# Substitutions in a minibinder against a DUF4258 protein

The target is a DUF4258 domain-containing protein from unclassified Spirochaetota.

Target sequence: MEHEDTFRKIQESSLKHDIMWSIHTSERMIERQITSTGVIHVLLNGKIIEEYETNIIVFGWYDNKPIHVVCFYNENEKKAFITSVYHPDEKHFESDFKTRRKR

Starting binder: NDAAYARRRARVIQFLLRLLSRVEDALIYGGRQIPREVIRIIRAIGSLAESARRRPGRPPRSDVRLARAVERALRRILRELQ

Modelled complex:
Amino acid sequence: MEHEDTFRKIQESSLKHDIMWSIHTSERMIERQITSTGVIHVLLNGKIIEEYETNIIVFGWYDNKPIHVVCFYNENEKKAFITSVYHPDEKHFESDFKTRRKR
Amino acid sequence: NDAAYARRRARVIQFLLRLLSRVEDALIYGGRQIPREVIRIIRAIGSLAESARRRPGRPPRSDVRLARAVERALRRILRELQ
Repeated sequence: MEHEDTFRKIQESSLKHDIMWSIHTSERMIERQITSTGVIHVLLNGKIIEEYETNIIVFGWYDNKPIHVVCFYNENEKKAFITSVYHPDEKHFESDFKTRRKR
Repeated sequence: NDAAYARRRARVIQFLLRLLSRVEDALIYGGRQIPREVIRIIRAIGSLAESARRRPGRPPRSDVRLARAVERALRRILRELQ
């Protein structure tokens, strides 16, 4: 499956609220003060910044904070699966919040 | 007695979630994809939590075995990422 097709399916599922929020993801969202509304906003309005065989990372802004969403589309359940959500920091990402620091 | 088991099961789940967070951080900050094994682990921990909610009391043997397998896998993955 092409990554563009995967992202479109994730976006379509997000519009329908067909999203898997694991206990792990939900607990991390609370700790990081990231709401489901914010994640959905980023999935719908953001852009892919990293592409892997198993997942993508989507970047966007919500409430003036940068957000990374690590996700994939589960074909069997027809749902977006959110594996991780975080605010990128400048220790690991450059000031654009999209580019990894090498060192 | 069910309350005592619930507390112990919750502690095990929280311990596994802490290991998972360390693995996740190592993968994300290392610029690595999320392995399919880690996705299965995320789902397995969810199953343990659902089982504890649905069937309070002494965990079934399959849950004990799954929790131990998940811990071993997480520790192995973490070592490989370090």

All structures and binding outcomes here are computed predictions, not measurements.

## Step 1: Y29H and Q33E

Q: Is binding impaired by Y29H in helix 1 and Q33E in the following loop?

A: Yes, it is predicted to be impaired, so the starting design remains the current lead. H29 rests against target H92, as tyrosine did. E33 keeps glutamine's contact with target Y52 and gains a hydrogen bond to T54's side chain, but loses one to E53's backbone. Binder R36 also loses its salt bridge to target E53. Either substitution could be responsible.

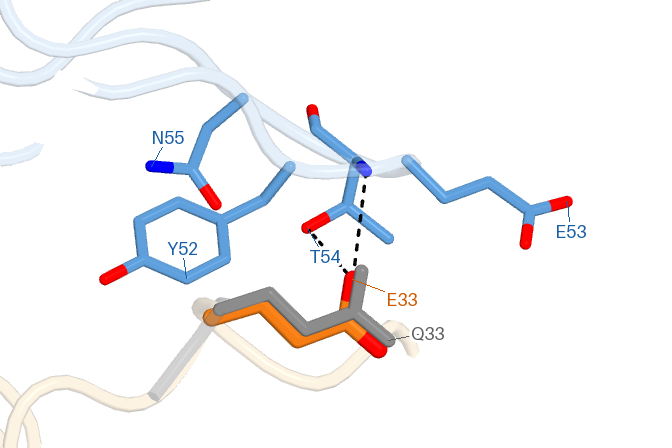
Q33E beside target Y52, E53, T54 and N55, with the old side chain gray, the new one orange and target residues blue. Here and below, any dashes link polar atoms that lie close in one sampled model; some don't hold up in repeat predictions, and the text doesn't count them.

## Step 2: R43Y

Q: How would R43Y, in helix 2, change the interaction?

A: It likely wouldn't change the modelled binding, and is not kept. Tyrosine retains contact with target F81 and trades arginine's salt bridge to E77 for contact with M20 and a hydrogen bond to N74, apparently an even exchange.

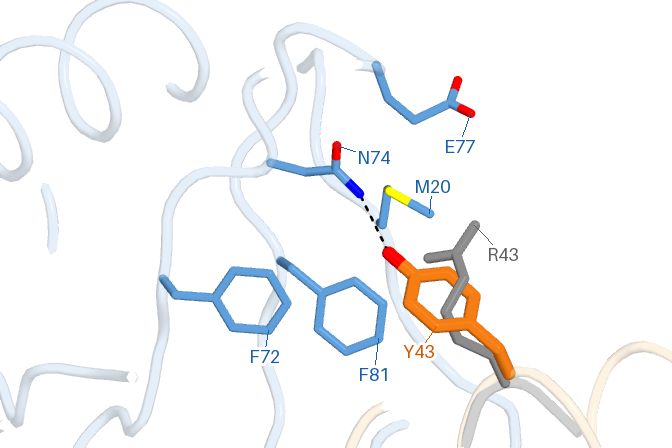
R43Y with target M20, N74, E77 and F81.

## Step 3: Q33D

Q: Does binding go down after Q33D in the loop?

A: No, predicted binding goes up, and this becomes the current lead. Aspartate keeps glutamine's contact with target Y52 and hydrogen bonds to the E53 and T54 backbone, adding bonds to N55's backbone and the T54 and N55 side chains. Its short carboxylate seems well placed for this polar loop, even though binder R36 loses its salt bridge.

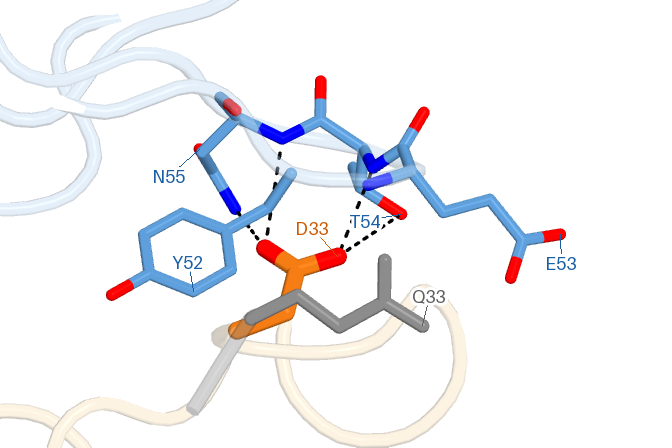
Q33D with target Y52, E53, T54 and N55.

## Step 4: R36P

Q: How does R36P, in helix 2, alter recognition of the target?

A: Predicted recognition is unchanged, and the current lead stands. Arginine leans on target T54, whereas proline only grazes it. With its salt bridge already gone, arginine probably has little left to contribute.

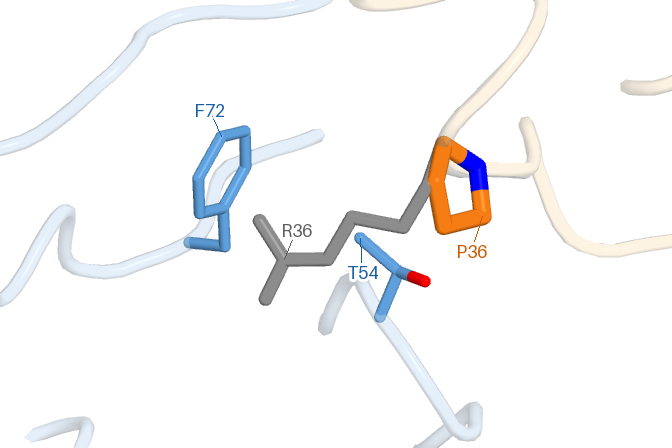
R36P near target T54 and F72.

## Step 5: I42F and R43Y

Q: Are I42F and R43Y, both in helix 2, likely to make the binder stickier?

A: No, predicted affinity is about the same, and the pair is dropped. The larger F42 settles against target H24, F81 and T83, which isoleucine scarcely reached. Y43 again swaps the salt bridge to target E77 for a hydrogen bond to N74. The fuller packing brings no evident gain.

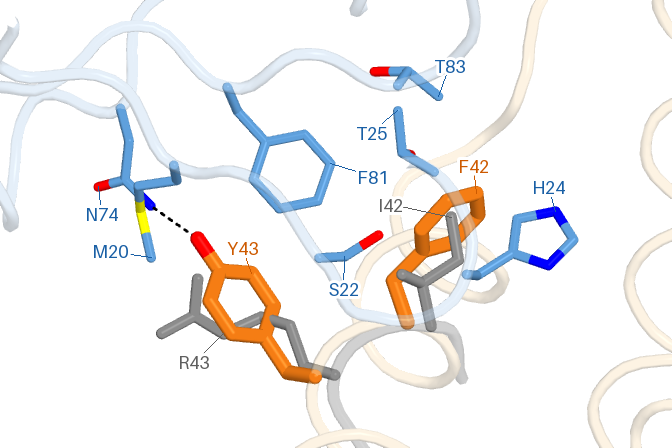
I42F and R43Y with target M20, H24, N74, F81 and T83.

## Step 6: I42F and G46D

Q: Is binding impaired by I42F and G46D in helix 2?

A: Not at all; it is predicted to be enhanced, and both enter the current lead. F42 fills space against target S22, H24, F81 and T83. Where glycine hardly met target I23, aspartate contacts S22 and I23 and hydrogen-bonds to I23's backbone. Binder E24 gains salt bridges to target R28 and R32. Step 5 hints that D46 matters, but it is not tested alone.

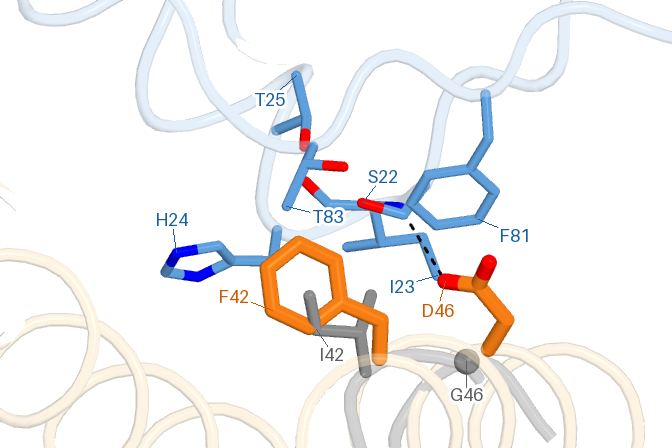
I42F and G46D with target S22, I23, H24, F81 and T83.

## Step 7: Q14N and E24R

Q: How would Q14N and E24R, in helix 1, change the interaction?

A: They would greatly weaken it in the model, and are discarded. The shorter N14 loses the hydrogen bond to target E27. R24 gives up glutamate's hydrogen bonds to target H24 and S84 and salt bridges to R28 and R32, and puts a positive charge near R32. Binder D25 loses its bridges to those arginines too. Repulsion is a plausible cause.

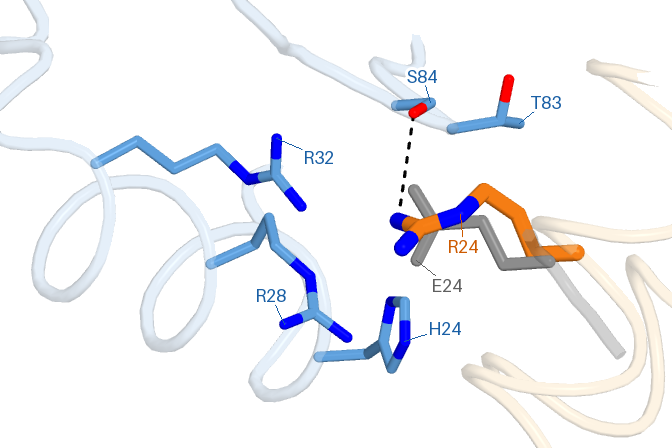
E24R with target H24, R28, R32 and S84.

## Step 8: D33Q and D46G

Q: Does binding go down after D33Q in the loop and D46G in helix 2?

A: Yes, predicted binding falls sharply, so both aspartates stay. Q33 loses the hydrogen bonds to target N55 and T54's side chain, while G46 has no lasting target contact. F42 is still present, so it evidently cannot compensate.

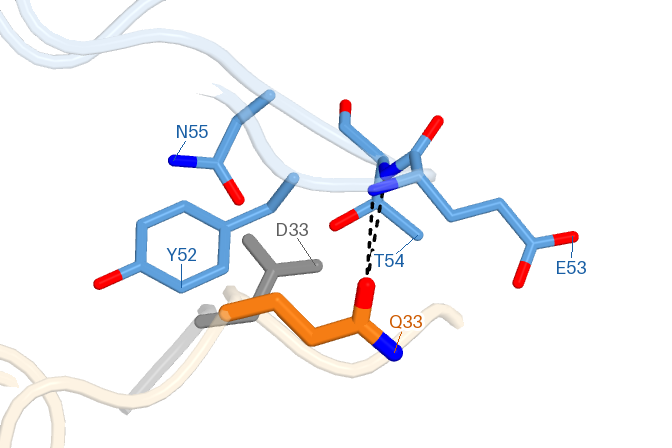
D33Q with target Y52, E53, T54 and N55.

## Step 9: L17Q

Q: How does L17Q, in helix 1, alter recognition?

A: Modelled recognition is much the same, and leucine stays. Glutamine exchanges packing against target I23 and H24 for a hydrogen bond to E27, which binder Q14 loses. This site seems to accept polar or nonpolar contact.

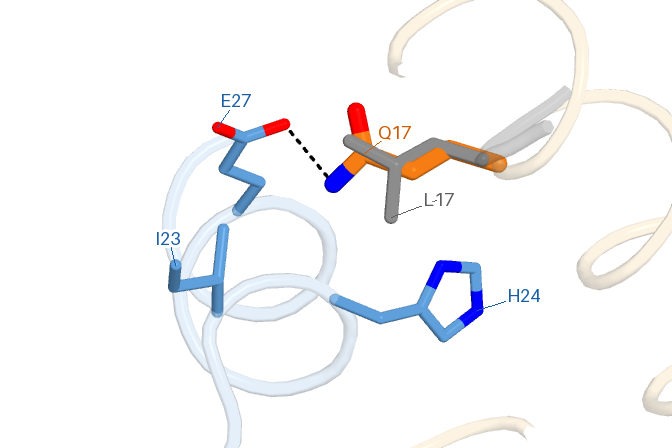
L17Q with target I23, H24 and E27.

## Step 10: S21D and D33P

Q: Are S21D in helix 1 and D33P in the loop likely to make the binder stickier?

A: No, it is predicted to be less sticky, and neither is kept. D21 turns serine's hydrogen bond to target R28 into a salt bridge and also bonds to H24, but binder E24 loses its salt bridges. P33 keeps only the contact with target Y52. Proline's side chain cannot hydrogen-bond, which may explain part of the decline.

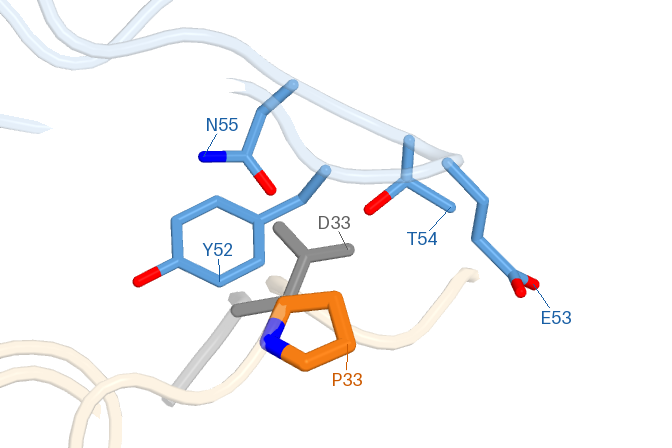
D33P with target Y52, E53, T54 and N55.

## Step 11: E24V

Q: Is binding impaired by E24V in helix 1?

A: No, it is predicted to be preserved; the current lead stands. Valine merely brushes target H24, T83 and S84, losing glutamate's hydrogen bonds and salt bridges. These appear dispensable, so step 7 may reflect arginine's charge or bulk more than glutamate's absence.

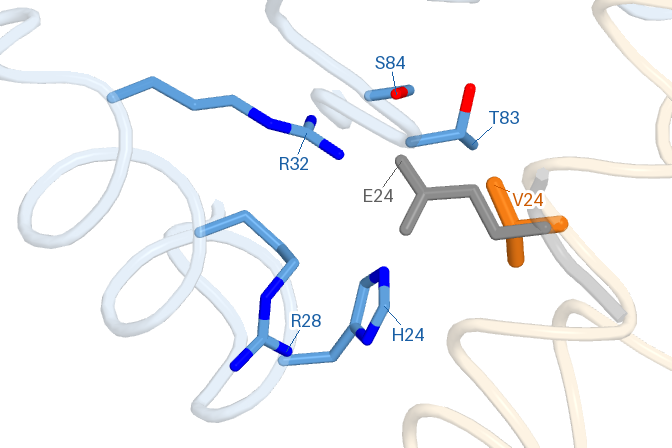
E24V with target H24, R28, R32, T83 and S84.

## Step 12: Q14N and R32E

Q: How would Q14N in helix 1 and R32E in the loop change the interaction?

A: They would leave predicted binding about level, and are not adopted. N14 again loses target E27, and binder position 32 only skims target Y52 with either charge. This further implicates E24R in step 7.

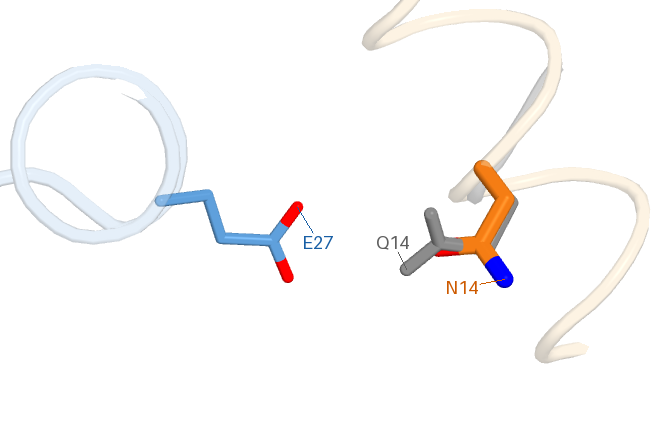
Q14N near target E27.

## Step 13: E24D and Y29F

Q: Does binding go down after E24D and Y29F in helix 1?

A: No, it stays level in the prediction, leaving the current lead in place. The shorter D24 keeps the hydrogen bonds to target H24 and S84 but not the salt bridges. F29 meets target H92 without tyrosine's hydroxyl. Binder D33 loses its bonds to the target T54 and N55 side chains, suggesting that these are not essential.

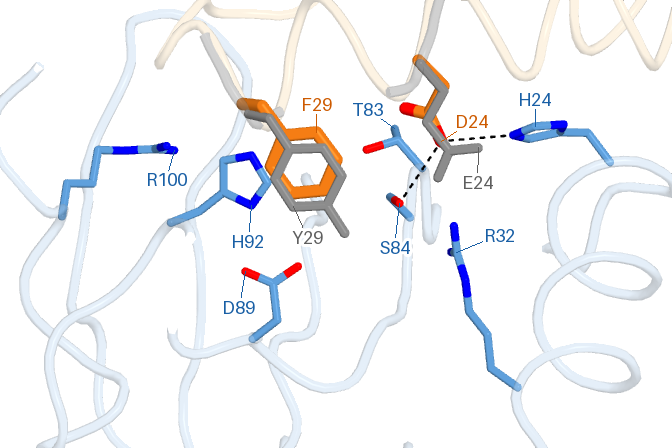
E24D and Y29F with target H24, R32, S84 and H92.

## Step 14: Q14Y

Q: How does Q14Y, in helix 1, alter recognition?

A: Predicted recognition is unchanged, and glutamine stays. Tyrosine loses the hydrogen bond to target E27 and finds no stable replacement, so that bond probably adds little.

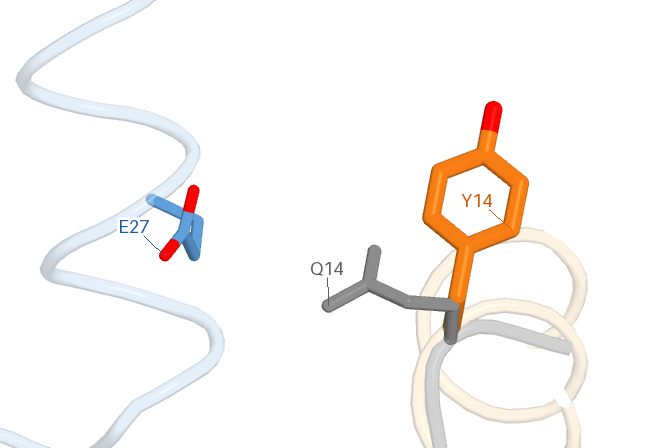
Q14Y near target E27.

## Step 15: D46E

Q: Is D46E, in helix 2, likely to make the binder stickier?

A: No, it is modelled as less sticky, so aspartate stays. Glutamate makes the same contacts with target S22 and I23, including the backbone hydrogen bond. However, binder L17 loses target I23, and binder F42 loses target S22. The longer side chain may nudge its neighbours away.

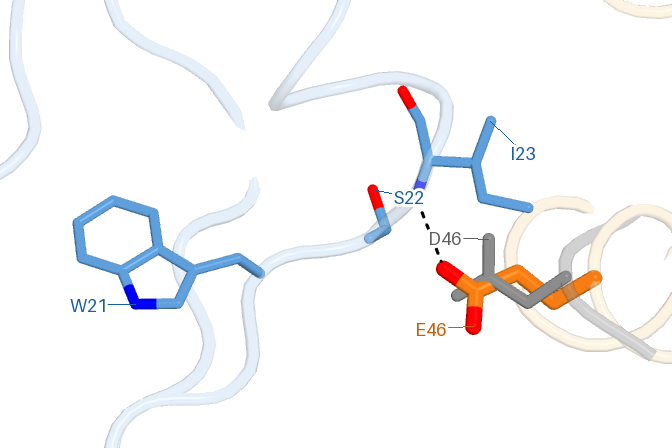
D46E with target W21, S22 and I23.

## Step 16: R36N

Q: Is binding impaired by R36N in helix 2?

A: No, predicted binding is preserved, and the current lead stands. Both side chains only graze target T54, consistent with a peripheral position.

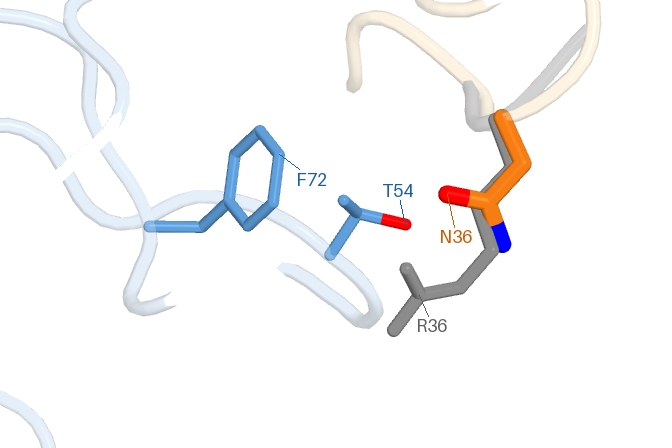
R36N near target T54 and F72.

## Step 17: D33V and R36Q

Q: How would D33V in the loop and R36Q in helix 2 change the interaction?

A: They are expected to weaken it, and are dropped. Nonpolar V33 touches target Y52 but loses all of aspartate's hydrogen bonds. Q36 loses a faint contact with target T54. Given the tolerance at position 36, valine is the likelier cause.

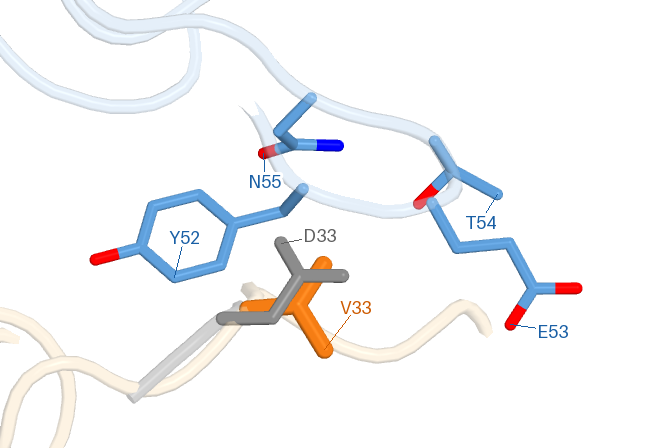
D33V with target Y52, E53, T54 and N55.

## Step 18: I39R and D46Q

Q: Does binding go down after I39R and D46Q in helix 2?

A: Yes, predicted binding drops steeply, and neither is kept. R39 hydrogen-bonds to target T54 and still touches F72, but abandons isoleucine's packing with F81 and T83. Q46 loses the bond to target I23's backbone and hardly reaches S22. A charge beside an aromatic patch and a lost anchor could both contribute.

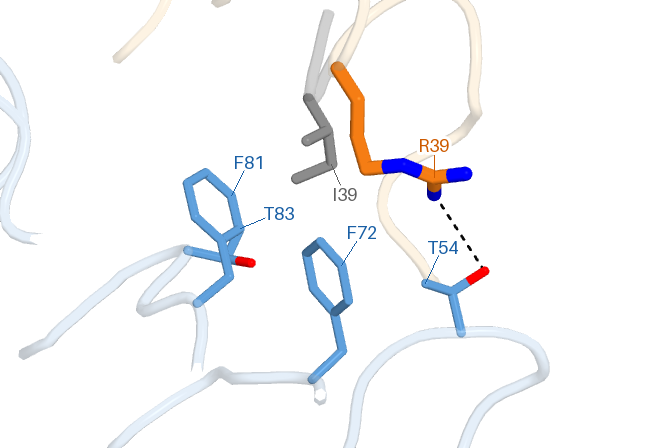
I39R with target T54, F72, F81 and T83.

## Step 19: D33M and F42M

Q: How do D33M in the loop and F42M in helix 2 alter recognition?

A: Predicted recognition worsens, so the current lead stays. M33 retains target Y52 but none of aspartate's hydrogen bonds. Flexible M42 only brushes target S22, H24, F81 and T83, where the ring sat snugly. The two effects cannot be separated.

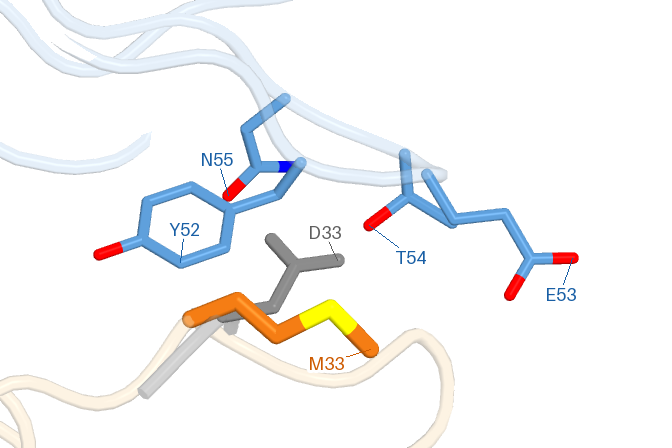
D33M with target Y52, E53, T54 and N55.

## The final design

The best design comes from step 6 and carries Q33D, I42F and G46D. It is predicted to bind far better than the start, with a confidently modelled interface.

Final binder: NDAAYARRRARVIQFLLRLLSRVEDALIYGGRDIPREVIRIFRAIDSLAESARRRPGRPPRSDVRLARAVERALRRILRELQ

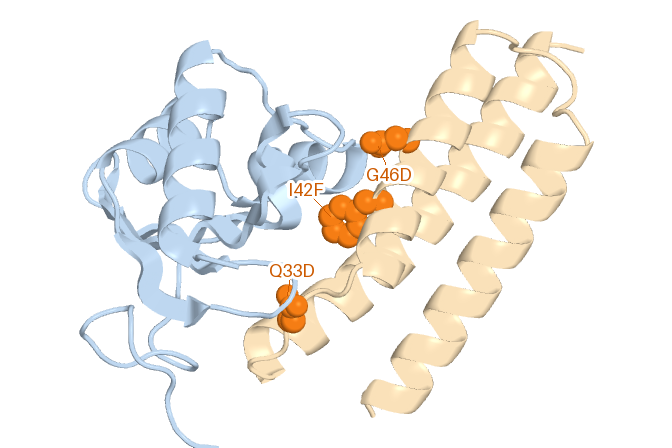
The final complex, with the target pale blue, the binder pale orange and side chains that differ from the start as orange spheres.

## What this target wants

The predictions favor short acidic side chains at two binder positions: D33, hydrogen-bonding to the target's E53–N55 loop, and D46, bonding to the target I23 backbone. Between them, they favor hydrophobic I39 and F42 against the surface around target F81 and T83, though neither is tested alone.

Binder helix 1 presents E24 and D25 to target R28 and R32, but position 24 also accepts valine. Binder positions 14, 17, 36 and 43 tolerate the changes tried.

The predictions argue against glutamate at binder position 46. From paired substitutions, they also caution against nonpolar residues at 33, glycine or glutamine at 46, and arginine at 24 or 39.